# Substitutions in an antibody Fv against a DUF3791 domain-containing protein

The target was a bacterial DUF3791 domain-containing protein.

Target sequence: MSVLSFKTFCIENYAEHCDKNSCDVYELFASSGLLKHLQDDYGDLHGMGKEFLMDYFDKWLSGGAK

Starting Fv sequence: VH: EVQLVQSGAEVKKPGESLKISCKGSGYTFTKYLIGWVRQMPGKGLEWMGIIFPRIDFPRYSPSFQGQVTISADKSISTAYLQWSSLKASDTAMYYCARRPLIFTKKSSNIYWGQGTLVTVSS VL: QSVLTQPPSVSGAPGQRVTISCTGSSSNIGGGFSVHWYQQLPGTAPKLLIYGNNNRPSGVPDRFSGSKSGTSASLAITGLQSEDEADYYCQSFDMSLDAYVFGGGTKLTVL

Predicted starting complex, target first:
């Protein structure tokens, strides 16, 4: 899976996860720095399961506890 | 209640440096974006950039990339806009604004600072 | 020049309906990015009027409404009042610039 495909996967699944459209999620990931995080830490992140990643993004965006 | 209080008006000469501030209160500073908006005299609004203070991640409009520095000190809930060398064309009103990461019914408002007037003249 | 195009001015009489257009491109409005509207009264900071194309924040009268179609958005003001005299700005995200963008602004005059 390429970095681009991984970003697309994350955006589309998180949009479904939070019941938002993909453009809103793209904007959210871009403006919050999460999109850059996906790029920079692709090696560590792309092997994670979908349910793990969705929970991870919820916590990352909220600043939630580890 | 949510407030954004900006530093006072500045009168500067070309070539001088400047750092203006925007202090947030009444909310968790690290959970929201802070945007900076320029309005030159008699002109419209221009988006300069935003920062997400939790991770110190500024994003800039291409027109302002390399022209200003946006930063935050989350320990004192304050965002900054900074120039290393002011130009006369930097004369403008500068607003900070708190924006939610994503709009919801419970988080559907934008709070603005009162503005900081910067005048740059010989 | 602004990425989003608005008419420089519009006018209407009290009680009338006016619309303010905001025209973008496929990299912003046309790509599916939401449109927000701001009101700026003379000498004041801007105020959010519409978010997410057509939603009103608490305290905004229902005579203000937004819509979006294709690459364009529209702000409608019905029952025009003298206090509506202000500058109005649209805003969206642009994917090619990786930045938020404002329209050039529209001055509304109440006759």
């Amino acid at each position: 899976m390429s970095v681009l495909s991984f970003k697309t996967f994350c955006i589309e699944n998180y949009a479904e996860h939070c019941d938002k459209n993909s453009c809103d999620v793209y904007e959210l990931f871009a403006s919050s720095g999460l999109l850059k995080h996906l790029q920079d830490d692709y090696g560590d992140l792309h092997g994670m399961g979908k349910e793990f990643l969705m929970d991870y993004f919820d916590k990352w965006l909220s600043g939630g506890a580890k | 209640e949510v407030q954004l209080v900006q530093s006072g008006a500045e009168v500067k000469k070309p070539g001088e440096s400047l750092k203006i501030s925007c202090k947030g209160s009444g909310y968790t500073f690290t959970k929201y974006l802070i945007g900076w908006v320029r309005q030159m005299p008699g002109k419209g609004l221009e988006w300069m950039g935003i920062i997400f203070p939790r991770i110190d991640f500024p994003r800039y409009s291409p027109s302002f990339q390399g022209q200003v520095t946006i930063s935050a000190d989350k320990s004192i809930s304050t965002a900054y806009l900074q120039w290393s060398s002011l130009k006369a064309s930097d004369t403008a009103m500068y607003y900070c604004a708190r924006r939610p990461l994503i709009f919801t019914k419970k988080s559907s408002n934008i709070y603005w600072g009162q503005g900081t007037l910067v005048t740059v003249s010989s | 020049q602004s990425v989003l195009t608005q008419p420089p001015s519009v006018s209407g009489a009290p009680g009338q309906r006016v619309t303010i257009s905001c025209t973008g491109s496929s990299s912003n409005i046309g790509g599916g990015f939401s449109v927000h509207w701001y009101q700026q009264l003379p000498g004041t900071a801007p105020k959010l009027l519409i978010y997410g194309n057509n939603n009103r924040p608490s305290g905004v009268p229902d005579r203000f409404s937004g819509s979006k179609s294709g690459t364009s958005a529209s702000l409608a003001i019905t029952g025009l009042q003298s206090e509506d005299e202000a500058d109005y700005y649209c805003q969206s995200f642009d994917m090619s610039l990786d930045a938020y963008v404002f329209g050039g602004g529209t001055k509304l005059t109440v006759l």

All structures and outcomes here were computed, and none was checked by experiment.

## Light-chain loops and the interface edge

The first candidate carried L:F33Y/L:M95L (H: and L: mark the binder's heavy and light chains, target residues have no prefix, and each chain is numbered sequentially). L:F33 had rested against C23 and Y26, and L:M95 against Y26. Given these substitutions, the variant was expected to roughly equal the starting design in binding, and it was not kept. L:Y33 lay against C23 and E27, while L:L95 still met Y26. Preserving an aromatic ring and a hydrophobic side chain probably made the pair tolerable.

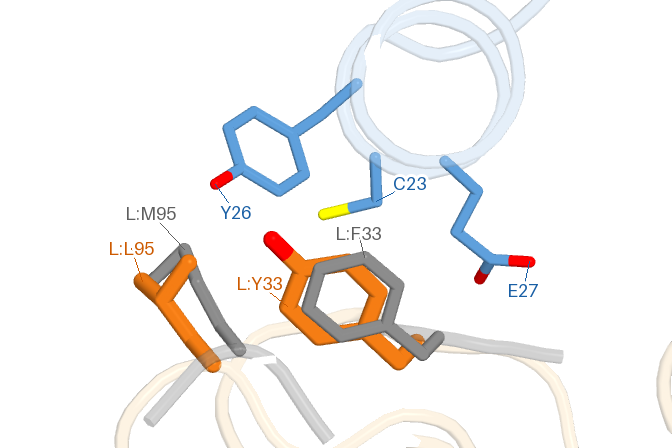
L:F33Y/L:M95L beside C23, Y26 and E27, with old side chains gray, new ones orange and target residues blue. The close-ups each come from a single predicted structure, whose polar contacts are dashed; some don't hold up in repeat predictions, and the text doesn't count them.

H:F103P/L:F33L replaced a ring that grazed K20 and the ring on C23 and Y26. The bottom line was far poorer predicted binding. The Fv shifted, leaving H:P103 without a steady partner and L:L33 brushing Q39 and Y42, while H:I50, H:R59 and H:I102 lost contacts. Proline may have distorted CDR-H3, or leucine may have covered the original patch poorly.

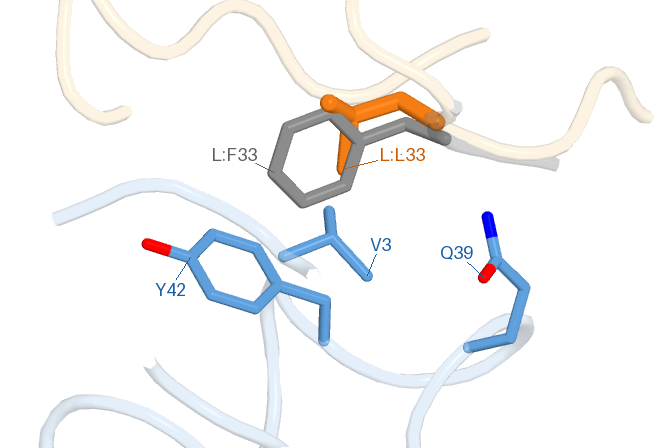
L:F33L near V3, Q39 and Y42, with the old binder laid onto the new pose.

Before L:G32A/L:Y100R, the glycine had skimmed C23, and the tyrosine had both leaned on E27 and hydrogen-bonded to it. In the model, the pair rendered the binder less sticky toward the target. L:R100 formed a salt bridge with E27, L:A32 made a backbone hydrogen bond to N21, and L:D98 bonded to Y26, though H:R59 lost its bond to A30. The new polar contacts perhaps could not replace the ring's fit against E27.

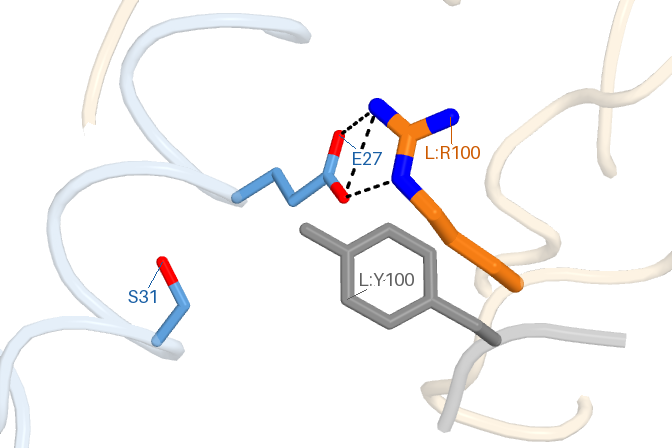
L:Y100R with E27 and S31.

H:K31Q/L:G31D changed residues that only grazed S62 and C23, respectively. So modified, the binder was predicted to bind about as before, and the starting Fv remained the working design. H:Q31 brushed S62 and A65, and L:D31 brushed C23. Such marginal positions probably left room for changes of charge.

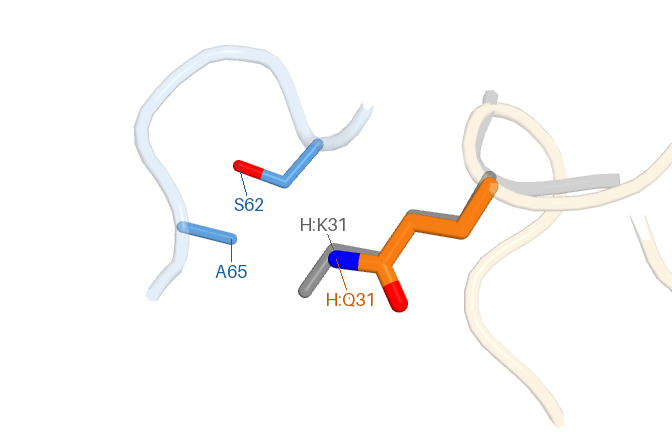
H:K31Q with S62 and A65.

## CDR-H2 near W60 and the light chain near E27

H:R54D/L:Y100V removed an arginine that bonded to the W60 backbone and touched G63, along with the tyrosine on E27. Predicted binding went far down against the working design. No reliable placement emerged, so there were no new contacts to read. Neither replacement side chain normally donates a hydrogen bond, which may have loosened both patches at once.

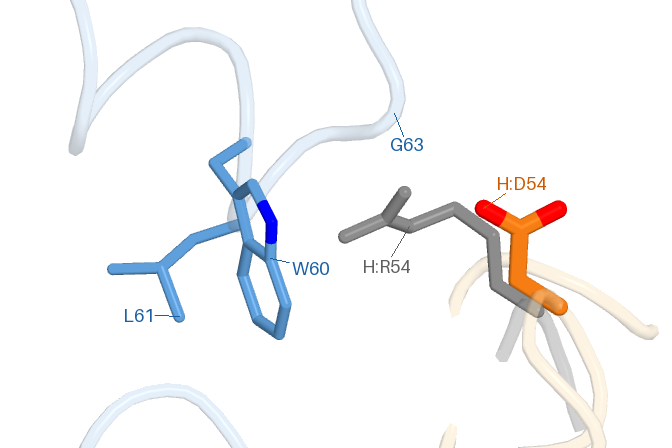
H:R54D near W60, L61 and G63, with the variant laid onto the earlier design's pose.

H:I55Q/H:F57Y altered an isoleucine lying on G33 and W60 and a phenylalanine spanning S32, G33 and K36. As far as predicted binding went, the pair was beneficial, and this candidate became the working design. H:Q55 stayed against W60 and hydrogen-bonded to its backbone, while H:Y57 extended the ring's coverage to S31. Nearby, H:F52 reached L61, and H:R54 bonded to the K59 backbone and traded G63 for S62. Glutamine plausibly suited the free carbonyls at a helix end, although neither substitution was tested alone.

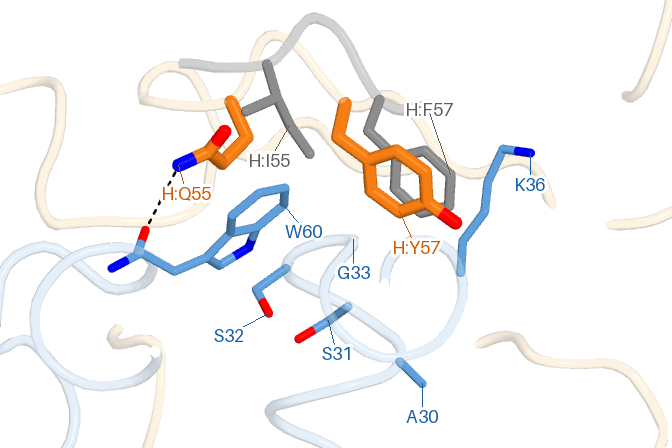
H:I55Q/H:F57Y with A30, S31, S32, G33, K36 and W60.

L:F33N/L:S34R replaced the ring now covering C23, Y26 and E27 and a serine in faint contact with D24. Given this pair, the variant was expected to fall far short of the working design in binding. The Fv sat differently, with L:N33 grazing D40 and L:R34 forming a salt bridge with D41. Losing the ring while adding a positive charge may have favored that other acidic patch.

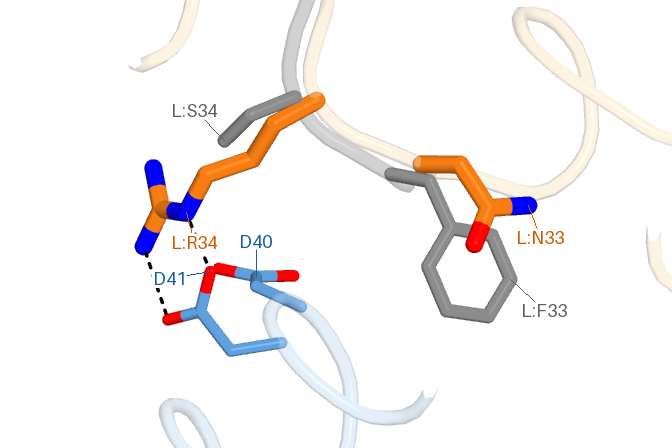
L:F33N/L:S34R near D40 and D41, with the old binder laid onto the new pose.

H:Q55L/L:Y100K exchanged the hydrogen-bonding partners of the W60 backbone and E27. The computed verdict was much poorer binding. In a different pose, H:L55 met the target's F52 and L:K100 paired with D44. Since isoleucine at H:55 had supported the original pose, the lysine seemed the likelier cause of the move.

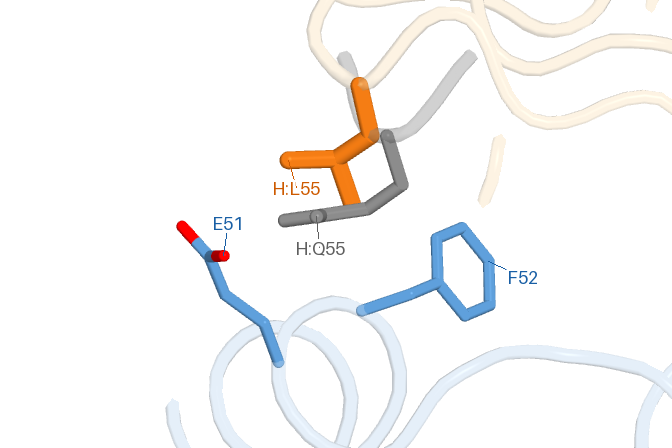
H:Q55L near the target's E51 and F52, with the old binder laid onto the new pose.

H:F52H/L:Y100R changed the ring contacting S32 and L61 and, again, the tyrosine on E27. This rendered the modelled binder far less sticky. H:H52 ended up against the target's M48 and F52, and L:R100 formed a salt bridge with D44. That arginine had earlier stayed with E27, so the smaller, more polar histidine probably contributed to the relocation.

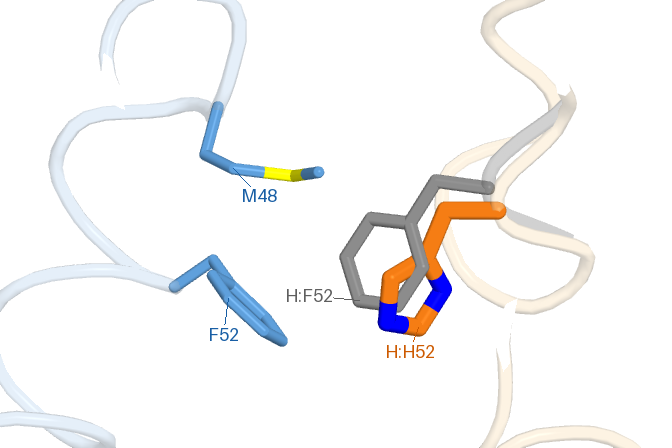
H:F52H near the target's M48 and F52, with the old binder laid onto the new pose.

## Heavy-chain loops over L28 to K36

H:T30S/H:Y57P replaced a threonine that skimmed S62 and the tyrosine across S31, S32, G33 and K36. With these changes, the binder was predicted to bind less readily. Its pose changed, and neither new residue held a steady contact. Proline removed a broad contact surface and may also have bent CDR-H2.

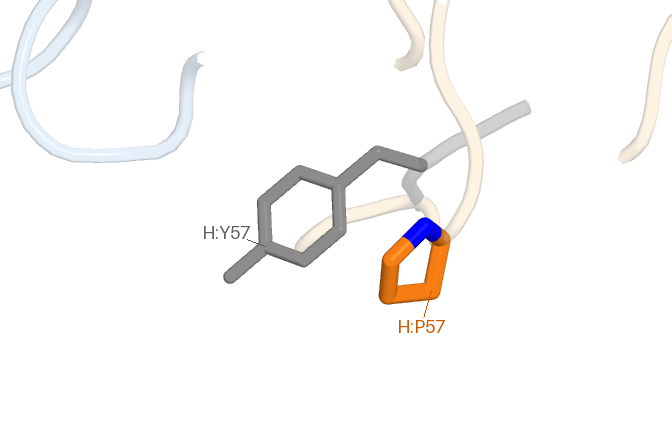
H:Y57P with the old binder laid onto the new pose and no target residue close enough to draw.

In H:L101Y/L:G31H, the outgoing leucine had nestled against L28, L61 and G64, and the glycine had grazed C23. Computed binding was sharply down relative to the working design. H:Y101 kept only L28, and L:H31 still just brushed C23. H:L33 also lost S31, and H:Q55 lost its bond to W60, suggesting that the bulkier tyrosine pushed neighboring loops away.

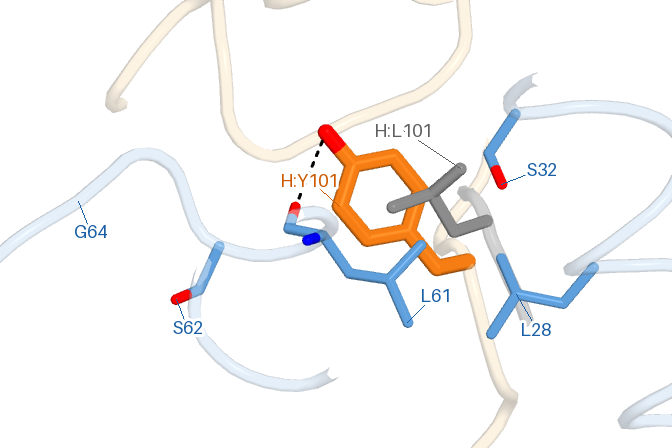
H:L101Y with L28, S32, L61, S62 and G64.

H:L33F/H:I110V changed a leucine resting on S31 and an isoleucine with no lasting target contact. For predicted binding, the pair was beneficial, and it joined H:I55Q/H:F57Y in the working design. H:F33 covered both S31 and S32, H:R59 settled against S31, and L:D98 gained a hydrogen bond to Y26. The wider ring probably filled space over the small serines. H:V110 stayed clear of the target, though an indirect contribution could not be excluded.

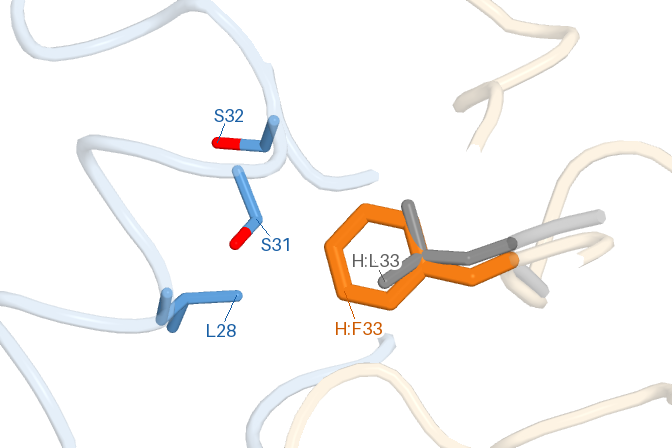
H:L33F with L28, S31 and S32.

H:L101Q/L:Y100R replaced the leucine on L28, L61 and G64 and the tyrosine on E27. Given both, the variant was expected to fall short of the working design in binding. H:Q101 kept those neighbors and bonded to the L61 and A65 backbones, while L:R100 lay along E27 in a salt bridge. However, L:F33 lost E27, L:D98 lost Y26, and H:R59 traded S31 for a bond to A30. The cost of stripping water from the new polar groups may have outweighed their bonds.

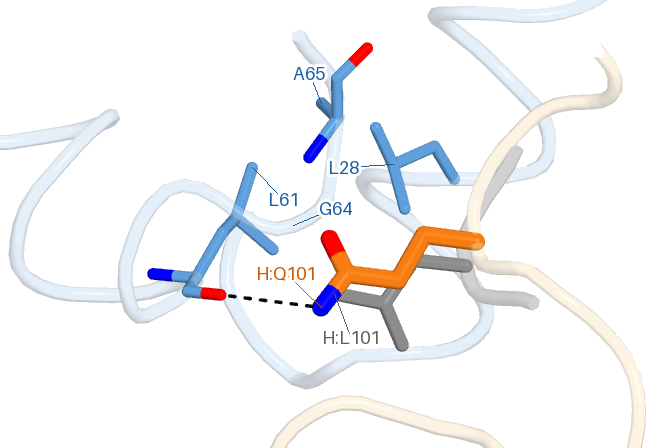
H:L101Q with L28, L61, G64 and A65.

## The CDR-H2 face and the Y26 patch

H:F52V/H:Y57K removed the ring on S32, W60 and L61 and the ring spanning S31 to G33 and K36. The bottom line was far poorer modelled binding. The Fv moved, with H:V52 against M48 and H:K57 lacking a steady partner. A short branched side chain and a flexible charged one probably could not reproduce the aromatic face.

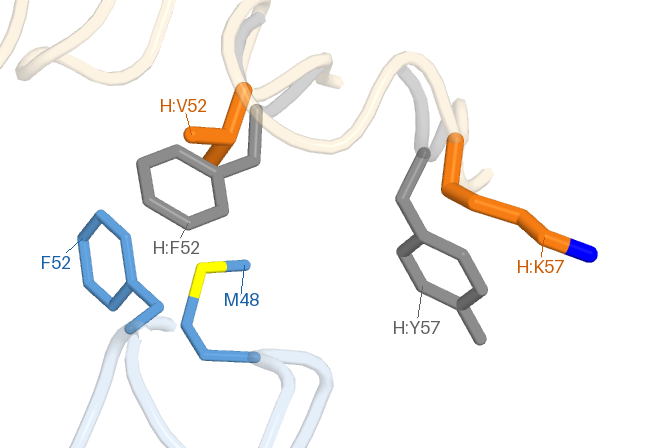
H:F52V/H:Y57K near the target's M48 and F52, with the old binder laid onto the new pose.

H:Y57Q/L:D98S changed that same tyrosine and the aspartate bonded to Y26. The pair left the binder far less sticky in the prediction. No dependable pose was found, so contacts could not explain the result, although it matched the other losses that involved removing the H:57 ring.

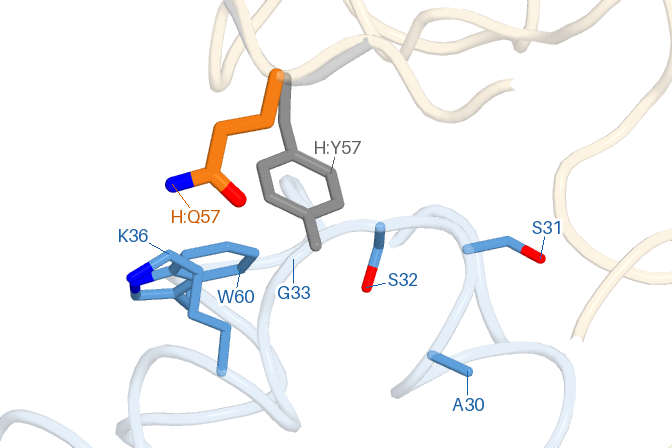
H:Y57Q near A30 to G33, K36 and W60, with the variant laid onto the earlier design's pose.

H:Q55S/H:R59E replaced the glutamine bonded to W60 and the arginine against S31. Carrying these, the binder was predicted to bind much less readily, and its placement was uncertain. Serine may have been too short to reach W60, and glutamate may have been unwelcome near a helix bearing D24 and E27.

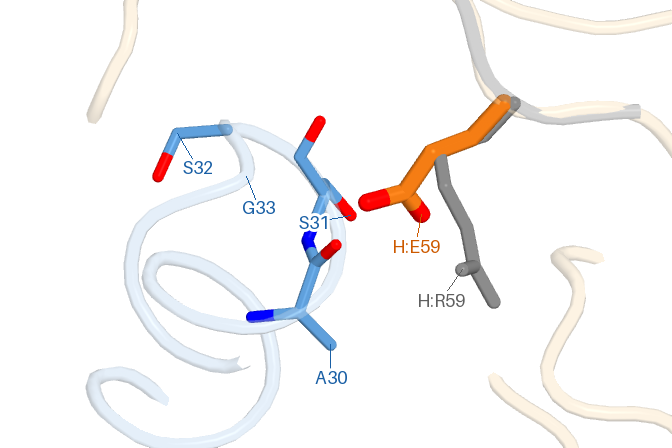
H:R59E near A30, S31, S32 and G33, with the variant laid onto the earlier design's pose.

H:F52D/L:F33M exchanged the heavy-chain ring on S32, W60 and L61 and the light-chain ring on C23, Y26 and E27. Predicted binding was far down against the working design. In another pose, H:D52 had no stable contact and L:M33 lay on Y42. A carboxylate probably suited W60 and L61 poorly, and methionine lacked the flat face of a ring.

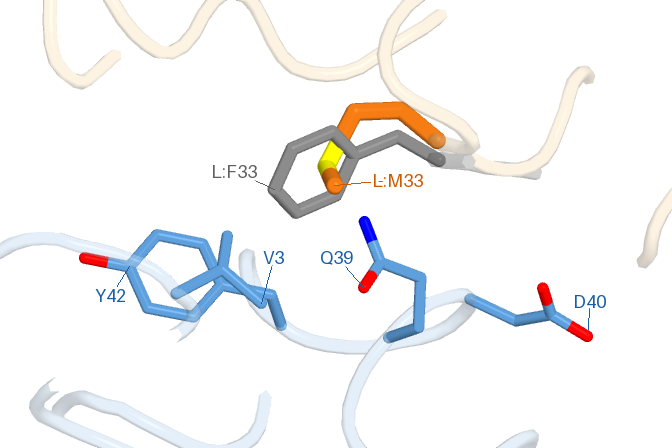
L:F33M near V3, Q39, D40 and Y42, with the old binder laid onto the new pose.

## The whole interface

The best design carried H:L33F/H:I55Q/H:F57Y/H:I110V. It was predicted to bind far better than the start, with a confidently modelled interface.

Final sequence: VH: EVQLVQSGAEVKKPGESLKISCKGSGYTFTKYFIGWVRQMPGKGLEWMGIIFPRQDYPRYSPSFQGQVTISADKSISTAYLQWSSLKASDTAMYYCARRPLIFTKKSSNVYWGQGTLVTVSS VL: QSVLTQPPSVSGAPGQRVTISCTGSSSNIGGGFSVHWYQQLPGTAPKLLIYGNNNRPSGVPDRFSGSKSGTSASLAITGLQSEDEADYYCQSFDMSLDAYVFGGGTKLTVL

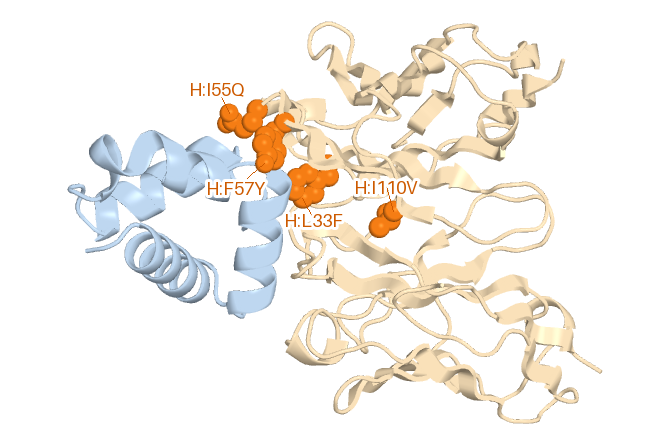
The final complex, with the target pale blue, the binder pale orange and side chains that differ from the start as orange spheres.

The predictions favored aromatic coverage of the target's small residues S31, S32 and G33, supplied by H:F33, H:F52 and H:Y57. Beside these rings, they favored hydrogen-bond donors, H:R54 and H:Q55, for the backbone around K59 and W60, and a medium-sized hydrophobic residue, H:L101, against L28 and L61. On the light chain, they favored phenylalanine or tyrosine at L:33 and tyrosine at L:100 against E27. The final model also included H:R59 on S31 and L:D98 bonded to Y26, along with contacts from positions never varied, such as H:R99 in a salt bridge with E27 and L:F93 on Y26 and E27.

Because substitutions always came in pairs, each positional preference remained an inference. The predictions disfavored candidates that lost the central rings, put proline at H:57 or H:103, made H:101 bulky or polar, or placed acids at H:52, H:54 or H:59. They also disfavored every candidate with a positive charge at L:100, even when it formed a salt bridge. Overall, they favored keeping the close aromatic fit and adding hydrogen bonds around it.